# Fitting a helical minibinder to a DUF3299 protein

How does a binder grip a surface made largely of loops, where greasy leucines and prolines lie among exposed backbone groups and charged side chains? Covering the nonpolar parts is favorable, but every polar group buried along the way gives up water and needs a new partner. That is the problem at this site on a DUF3299 domain-containing protein from Burkholderiales.

Target sequence: MRSLRAFGLAAGIALAAAGHAAHAQQAPHDPQTQMLPDARGAVPWSLLTRTSIQKVDGRLGPKFPDALRPLHGQTVKLQGYIIPLEPGLKHRRLLLSAWSPSCPFCLTAGPEAMVEVQMRRAVAHSLDAIVLQGRLQLLDNDPAGLFYRLVDAEPAAL

Starting binder: PSKEYYEKMIEEEYPDVPLEELEDFYDSASKIVEKYAGEAIMRENGDDHKNYFSALRDYIEKRRNQ

The two are predicted to dock like this:
């Protein structure tokens, strides 16, 4: 399967227009009640959310599924909603979430449904899901309890 | 950074941003940050967020009255 750049995930840019034109009529996804569905070309949230908690030597940490481990250190694409981590209209550092922040389930989402992102260049805020490309890190012992980081990230298309 | 720091930054950087865009951003982003304020990763920047959104709210009100 070649790149599917025609998917309107970049429609989240700049808030200039409602992104509904980019995902016209295929919007069976309801961001207020549903996690983002898996998108072709992105690491699936159905895989990322399978990471569970394990205890080793009295310390709690993630247990990553075997299918996820080869992606450590690899350049991948992720799709998700912005959760701001720093003040401002643009985000150099953000959380990318499987859940829209307007969703009631976001309060119960754990680190398996989030990725800390370190952008190469700051990205403009968007209420729509965005697509980012960067190098994925699986985190064994993050001080903030995160499981995932995407570094050297930049906007992309699927 | 203090609220005064963000007041100065906003006065310098946001005059060309349409008021409606500032309002939409404030309404969504402040609720998001408030929702996640208890998370460990957010707590490291939490006071900065409070100062920033307080300054932004004041700036929006100022622009509405112009």
């Amino acid at each position: 399967m070649r790149s599917l750049r025609a998917f309107g995930l970049a429609a989240g840019i700049a808030l200039a227009a409602a992104g509904h034109a980019a995902h016209a009529q295929q919007a069976p996804h309801d961001p207020q009640t549903q996690m983002l569905p898996d998108a072709r070309g992105a690491v699936p949230w159905s895989l990322l959310t399978r990471t569970s908690i394990q205890k080793v030597d009295g310390r709690l940490g993630p247990k990553f599924p075997d299918a996820l481990r080869p992606l450590h250190g690899q350049t991948v694409k992720l799709q998700g909603y912005i959760i701001p981590l720093e003040p401002g209209l643009k985000h150099r550092r953000l959380l990318l979430s499987a859940w829209s922040p307007s969703c009631p389930f976001c309060l119960t989402a754990g680190p398996e449904a989030m990725v800390e992102v370190q952008m190469r260049r700051a990205v403009a805020h968007s209420l729509d899901a965005i697509v980012l490309q960067g190098r994925l890190q699986l985190l064994d012992n993050d001080p903030a309890g995160l499981f995932y980081r995407l570094v050297d990230a930049e906007p992309a298309a699927l | 950074p203090s609220k005064e720091y963000y007041e100065k930054m906003i006065e310098e950087e946001y005059p060309d941003v349409p008021l409606e865009e500032l309002e939409d951003f404030y309404d969504s982003a402040s609720k998001i940050v408030e929702k996640y304020a208890g998370e460990a990763i957010m707590r490291e920047n939490g006071d900065d967020h409070k100062n920033y959104f307080s300054a932004l709210r004041d700036y929006i009100e100022k622009r509405r009255n112009q």

The binder has three helices and 66 residues, so every residue numbered above 66 here belongs to the target. Each candidate is made from the current lead and compared with it. All structures and binding outcomes come from prediction, and none has been measured.

## 1. I10F and H49F

Problem: What do phenylalanines in helices 1 and 3 do?

Solution: The pair is predicted to be severely damaging. I10 has no stable target contact, while H49 lies along target L85, E86 and P87 and hydrogen-bonds to the L85 backbone. The candidate cannot be placed reliably on the target, so the cause stays open.

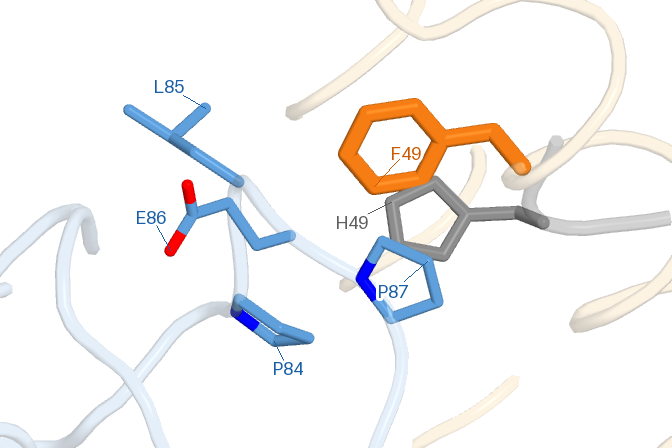
H49F beside target P84 to P87, with the old side chain gray, the new one orange and target residues blue. Only one of the repeated predictions is pictured each time, with dashes for its possible hydrogen bonds; the description keeps to bonds found in a majority of the models.

## 2. Y14W and Y36R

Problem: How do tryptophan and arginine compare with two tyrosines?

Solution: Together they are predicted to be highly damaging. In the lead, Y14 in helix 1 touches target L89, and Y36 in helix 2 covers I83 and M114. Added bulk or charge could disturb these nonpolar contacts, but no trustworthy complex emerges to show it.

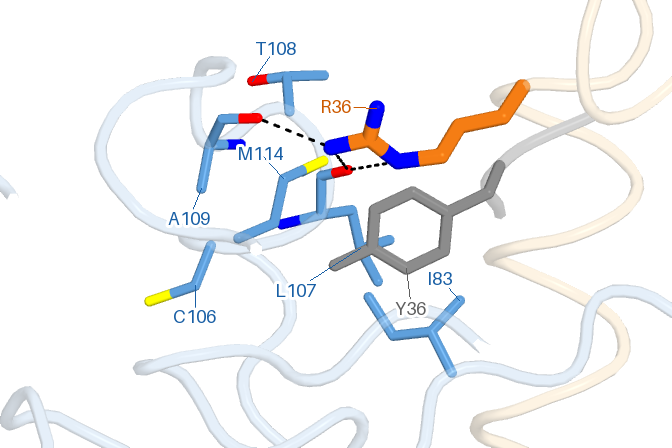
Y36R near target I83, L107, T108 and M114.

## 3. E7D and H49L

Problem: What follows from a shorter acid in helix 1 and a leucine in helix 3?

Solution: This candidate is predicted to be advantageous and becomes the current lead. Position 7 has no lasting target contact in either form. L49 gives up histidine's hydrogen bond but still rests on target L85, E86 and P87. Nonpolar packing may suit this loop better, although neither mutation is tested alone.

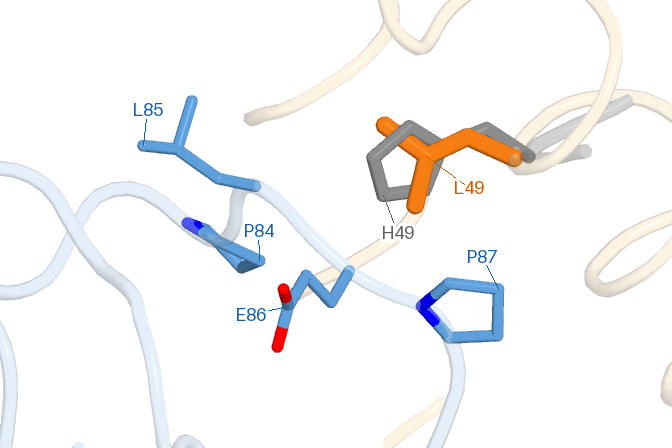
H49L beside target P84, L85, E86 and P87.

## 4. Y6K and K35E

Problem: What if helix 1 gains a charge and helix 2 has one reversed?

Solution: The predicted effect is strongly damaging. K6 only grazes target P87, which tyrosine covers. E35 lies against L107 and loses lysine's hydrogen bonds to the backbone of P101, C103 and C106. Glutamate cannot donate to backbone carbonyls, which plausibly explains part of the loss.

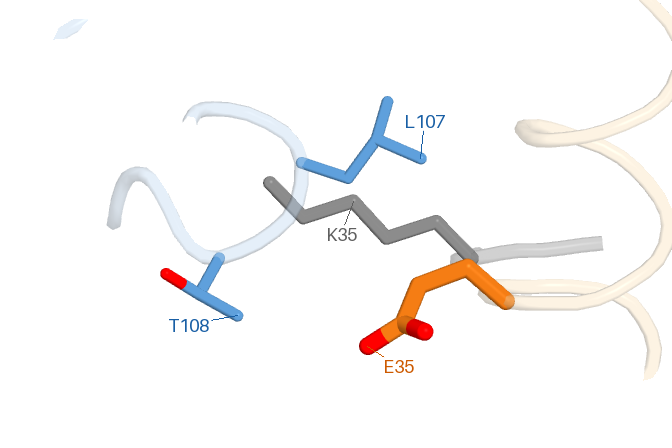
K35E near target L107 and T108, with the old binder laid onto the new pose.

## 5. Y14L

Problem: How does leucine compare with tyrosine in helix 1?

Solution: Y14L is predicted to be severely damaging. Both side chains touch target L89, so the contacts alone do not explain it. The broad ring may fit better or help support the binder's fold.

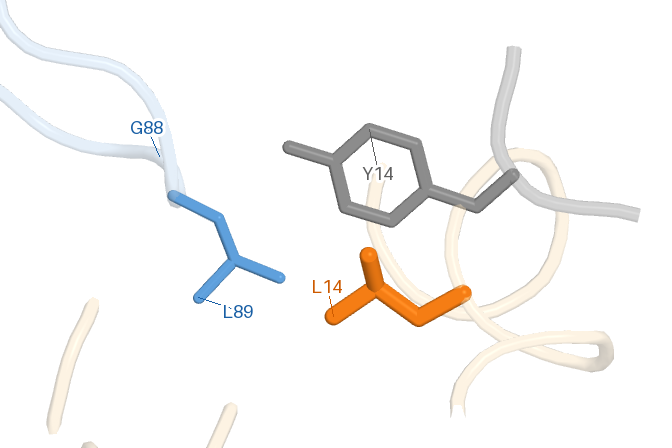
Y14L beside target G88 and L89.

## 6. N45V and L49H

Problem: What happens when helix 3 takes a valine and regains its histidine?

Solution: Prediction marks the pair as highly damaging. V45 loses asparagine's hydrogen bond to the target L85 backbone, H49 does not settle on the loop, and binder M42 leaves L85. New contacts, including a salt bridge from E44 to target R93, apparently cannot compensate.

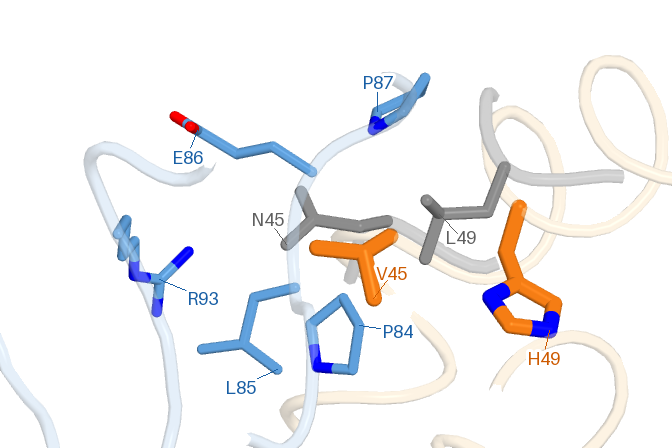
L49H and N45V with target P84 to P87 and R93.

## 7. Y36R and E44Q

Problem: How does arginine 36 fare alongside a glutamine in helix 3?

Solution: The pair is predicted to be tolerated, with no clear change, and the lead stays. R36 trades packing on target I83 and T108 for hydrogen bonds to the L107 and A109 backbone, while Q44 brushes R93 and A144. This casts suspicion on Y14W in candidate 2, though the backgrounds differ.

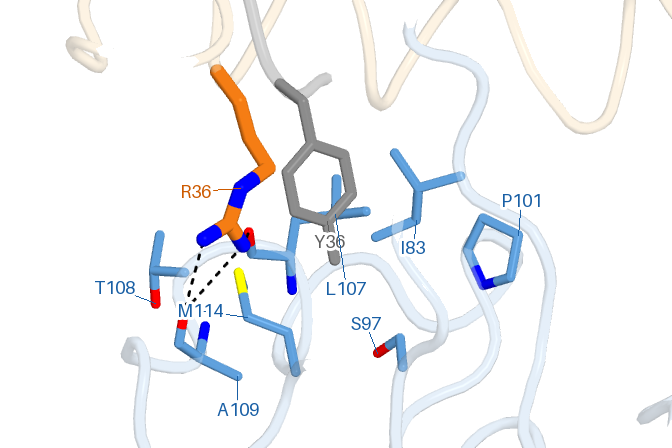
Y36R among target I83, L107, T108 and A109.

## 8. D48E

Problem: Does lengthening an acid in helix 3 matter?

Solution: D48E is predicted to be damaging. Glutamate reaches target P87 more fully, and binder Y52 gains a hydrogen bond to the G88 backbone. These added contacts leave the setback unexplained.

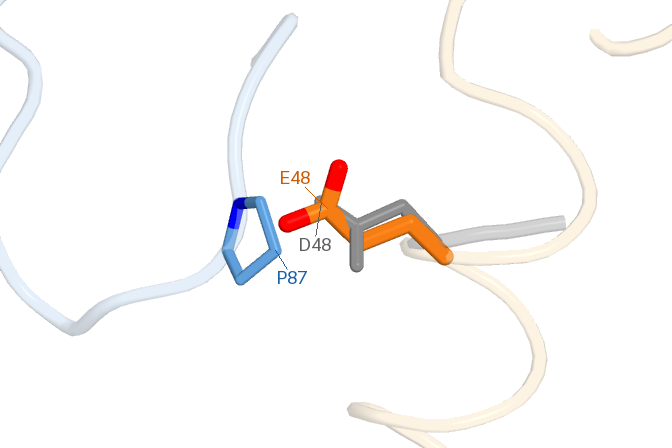
D48E beside target P87.

## 9. R43Q

Problem: What comes of removing a positive charge from helix 3?

Solution: The mutation is predicted to be advantageous and joins the lead. Neither side chain holds a target contact, but neighboring E44 gains a salt bridge with target R93, and Y36 meets P101. Perhaps removing the arginine frees E44 to face the target.

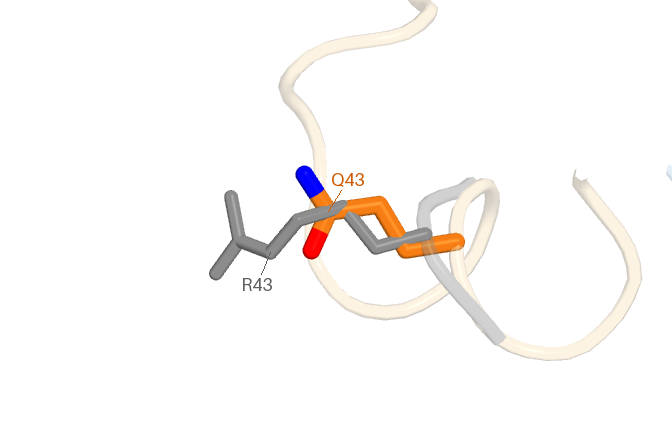
R43Q, with no target residue close enough to draw.

## 10. Y52H

Problem: How does a smaller, more polar ring behave in helix 3?

Solution: In the prediction, Y52H is strongly damaging. Tyrosine spans target P87 and G88, whereas histidine reaches only P87. Helix 2 contacts also shift, with I32 and V33 leaving P84, so the larger ring may help set the binder's angle.

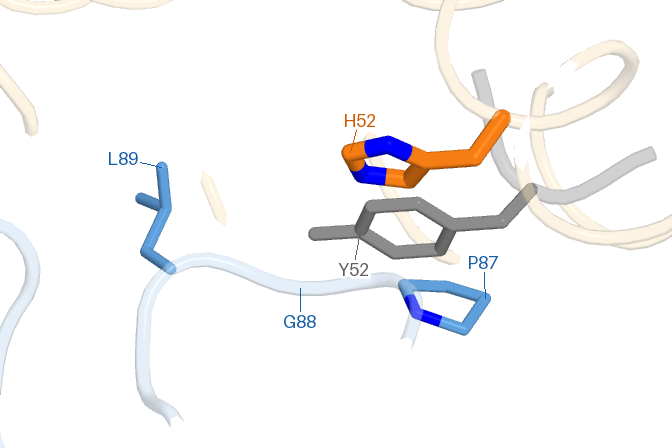
Y52H beside target P87, G88 and L89.

## 11. P1R and E39M

Problem: What do an N-terminal arginine and a methionine between helices 2 and 3 change?

Solution: They are predicted to be advantageous, and both are carried forward. Position 1 makes no steady contact before or after. Position 39 exchanges a hydrogen bond and packing with target T108 for contact with L95 and M114. Methionine's flexible, nonpolar chain suits that patch and is the likelier contributor, though it is not isolated.

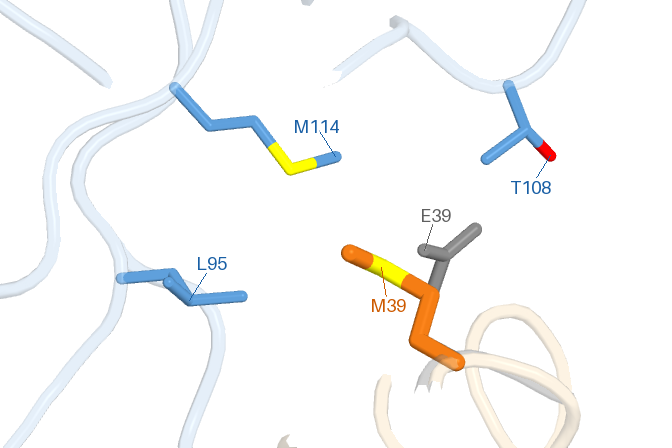
E39M with target L95, T108 and M114.

## 12. D48E

Problem: What does the longer acid do in the updated lead?

Solution: Here it is predicted to be tolerated, making no real difference, and is not kept. D48 now rests on target P87 already, as E48 does, so extra reach seems to offer nothing.

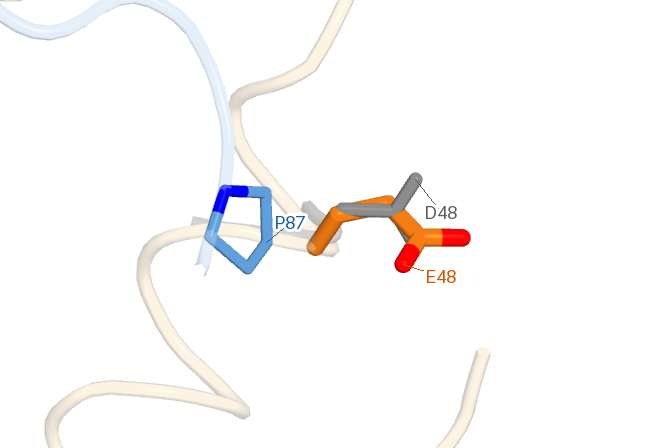
D48E next to target P87.

## 13. S28F and A29P

Problem: How does helix 2 respond to adjacent phenylalanine and proline?

Solution: The combination is predicted to be severely damaging, with no dependable binding arrangement. In the lead, S28 hydrogen-bonds to target H125 and touches L127, while A29 skims P84 and H125. Phenylalanine cannot make that bond, and proline tends to break helices, so either could be responsible.

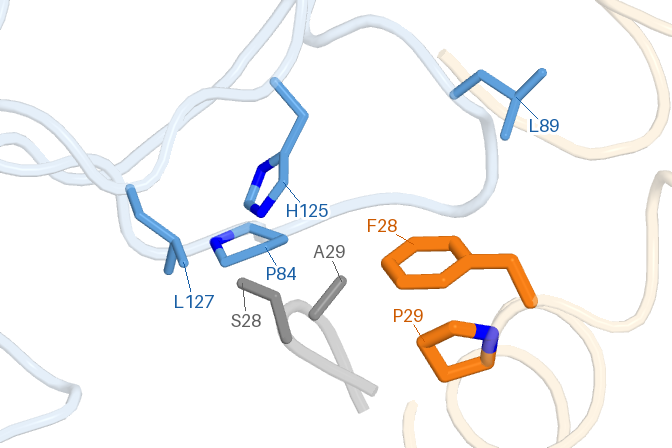
S28F and A29P laid onto the earlier design's pose, near target P84, H125 and L127.

## 14. A29L

Problem: What if only that alanine changes, to leucine?

Solution: A29L is predicted to be highly damaging. Leucine presses more fully on target P84 and H125, but S28 loses its hydrogen bond, and binder V17 and L22 leave L89. The extra bulk probably pushes the binder out of position.

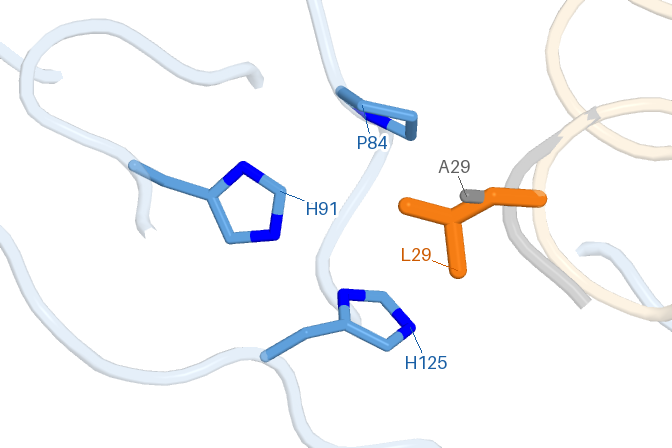
A29L near target P84, H91 and H125.

## 15. V17K and I41R

Problem: What happens when two nonpolar residues become positive?

Solution: The predicted result is strongly damaging. K17, in the first connecting loop, still touches target L89. In helix 3, I41 nestles among L85, R93, L95, E116 and L146, but R41 keeps only E116. It forms a salt bridge there while approaching the like-charged R149, probably a poor exchange for broad packing.

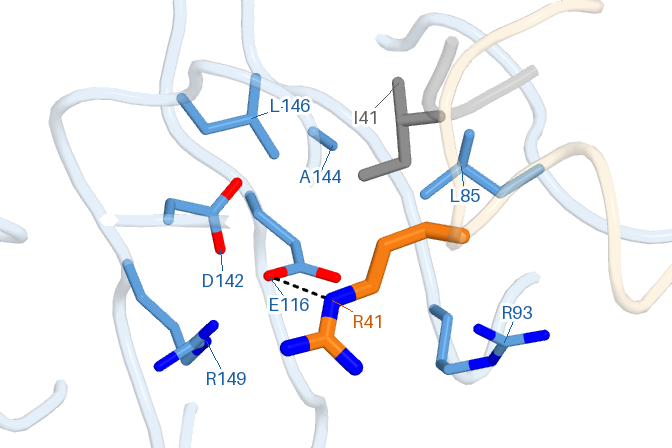
I41R among target L85, R93, E116, L146 and R149.

## 16. A29R and L49I

Problem: How do arginine in helix 2 and isoleucine in helix 3 fare?

Solution: These mutations are predicted to be severely damaging. R29 contacts target P84 and hydrogen-bonds to H125, but S28 loses its own bond and V17 leaves L89, echoing A29L and again suggesting crowding. I49 keeps E86 but swaps L85 and P87 for P84, which may also contribute.

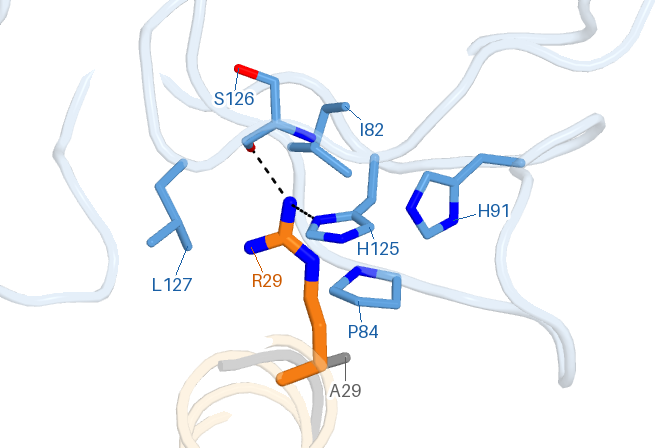
A29R near target P84, H91, H125 and L127.

## 17. N45L and D48S

Problem: What do leucine and serine bring to helix 3?

Solution: Their predicted effect is damaging. L45 touches target L85 without bonding to its backbone, S48 scarcely reaches P87, and the salt bridge from E44 to R93 disappears. As with N45V, the missing hydrogen bond is a plausible cause.

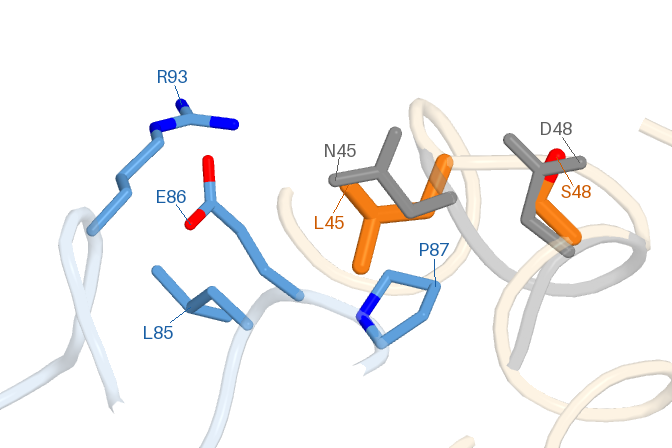
N45L and D48S with target L85, E86, P87 and R93.

## 18. K35A and Y36S

Problem: What follows from shortening two neighbors in helix 2?

Solution: The trimming is predicted to be damaging. A35 loses lysine's hydrogen bonds to the target P101 and C103 backbone. S36 just grazes I83, where tyrosine covers I83, P101 and M114. Both replacements seem too short to span the gap.

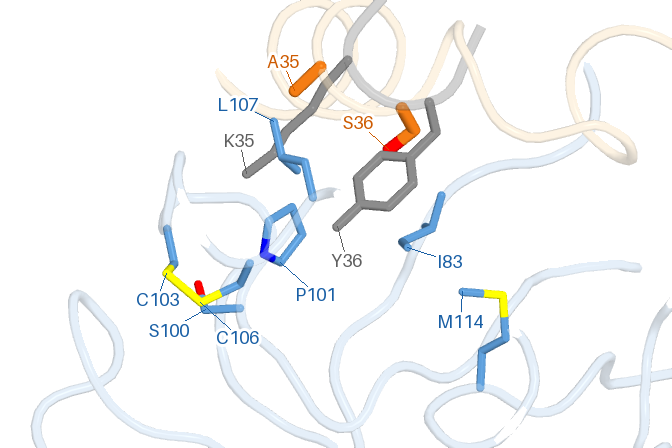
K35A and Y36S near target I83, P101, C103 and M114.

## 19. F25L

Problem: How does leucine compare with phenylalanine in helix 2?

Solution: F25L is predicted to be highly damaging. Leucine keeps target L89 and H125 but misses G88. Binder L22 also leaves L89, and I32 and V33 leave P84, suggesting that the ring helps seat the whole helix.

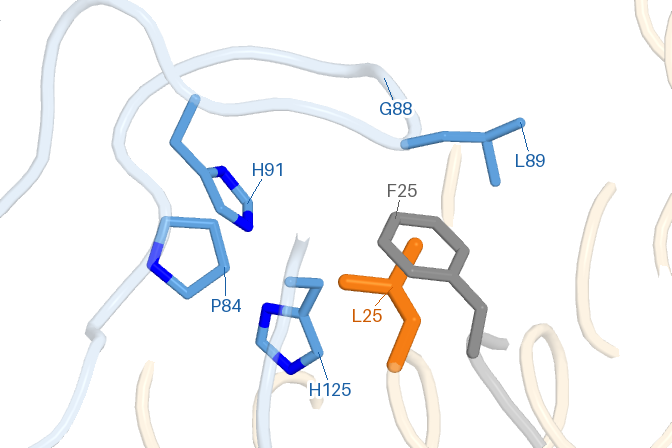
F25L among target P84, G88, L89 and H125.

## What this target wants

The best design is candidate 11, which carries P1R, E7D, E39M, R43Q and H49L. Together these are predicted to be strongly advantageous over the start, and the interface is modelled with confidence.

Final binder: RSKEYYDKMIEEEYPDVPLEELEDFYDSASKIVEKYAGMAIMQENGDDLKNYFSALRDYIEKRRNQ

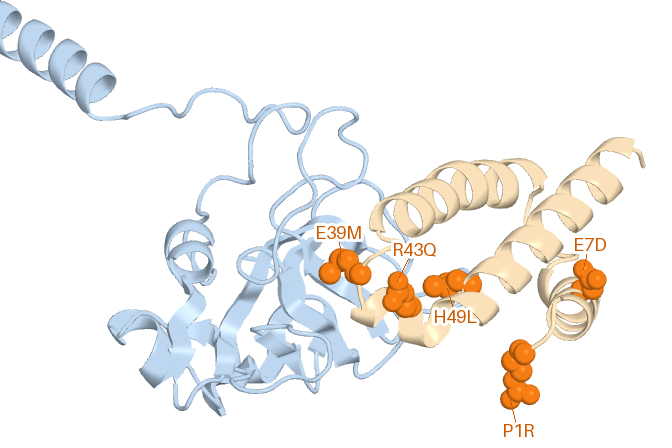
The final complex, with the target pale blue, the binder pale orange and side chains that differ from the start as orange spheres.

The predictions favor broad nonpolar cover over the target loop from P84 to L89. Binder Y14, F25 and Y52 make the clearest case, since a smaller replacement at any one is very costly. Leucine at 49 appears to suit the same loop, while M39 and I41 cover the nearby patch around target L95.

Around that core, the predictions favor hydrogen-bonding side chains: K35 and N45 toward the target backbone, and S28 toward H125. These preferences, like those at 39, 41 and 49, come from paired mutations and are less certain. Glutamine is favored over arginine at 43, even without a contact of its own.

The changes to avoid are bulk at 29, smaller side chains in place of the three aromatic anchors, and probably charge at 41 or the loss of those hydrogen bonds. In these models, a new local contact is worth having only if the rest of the binder stays seated.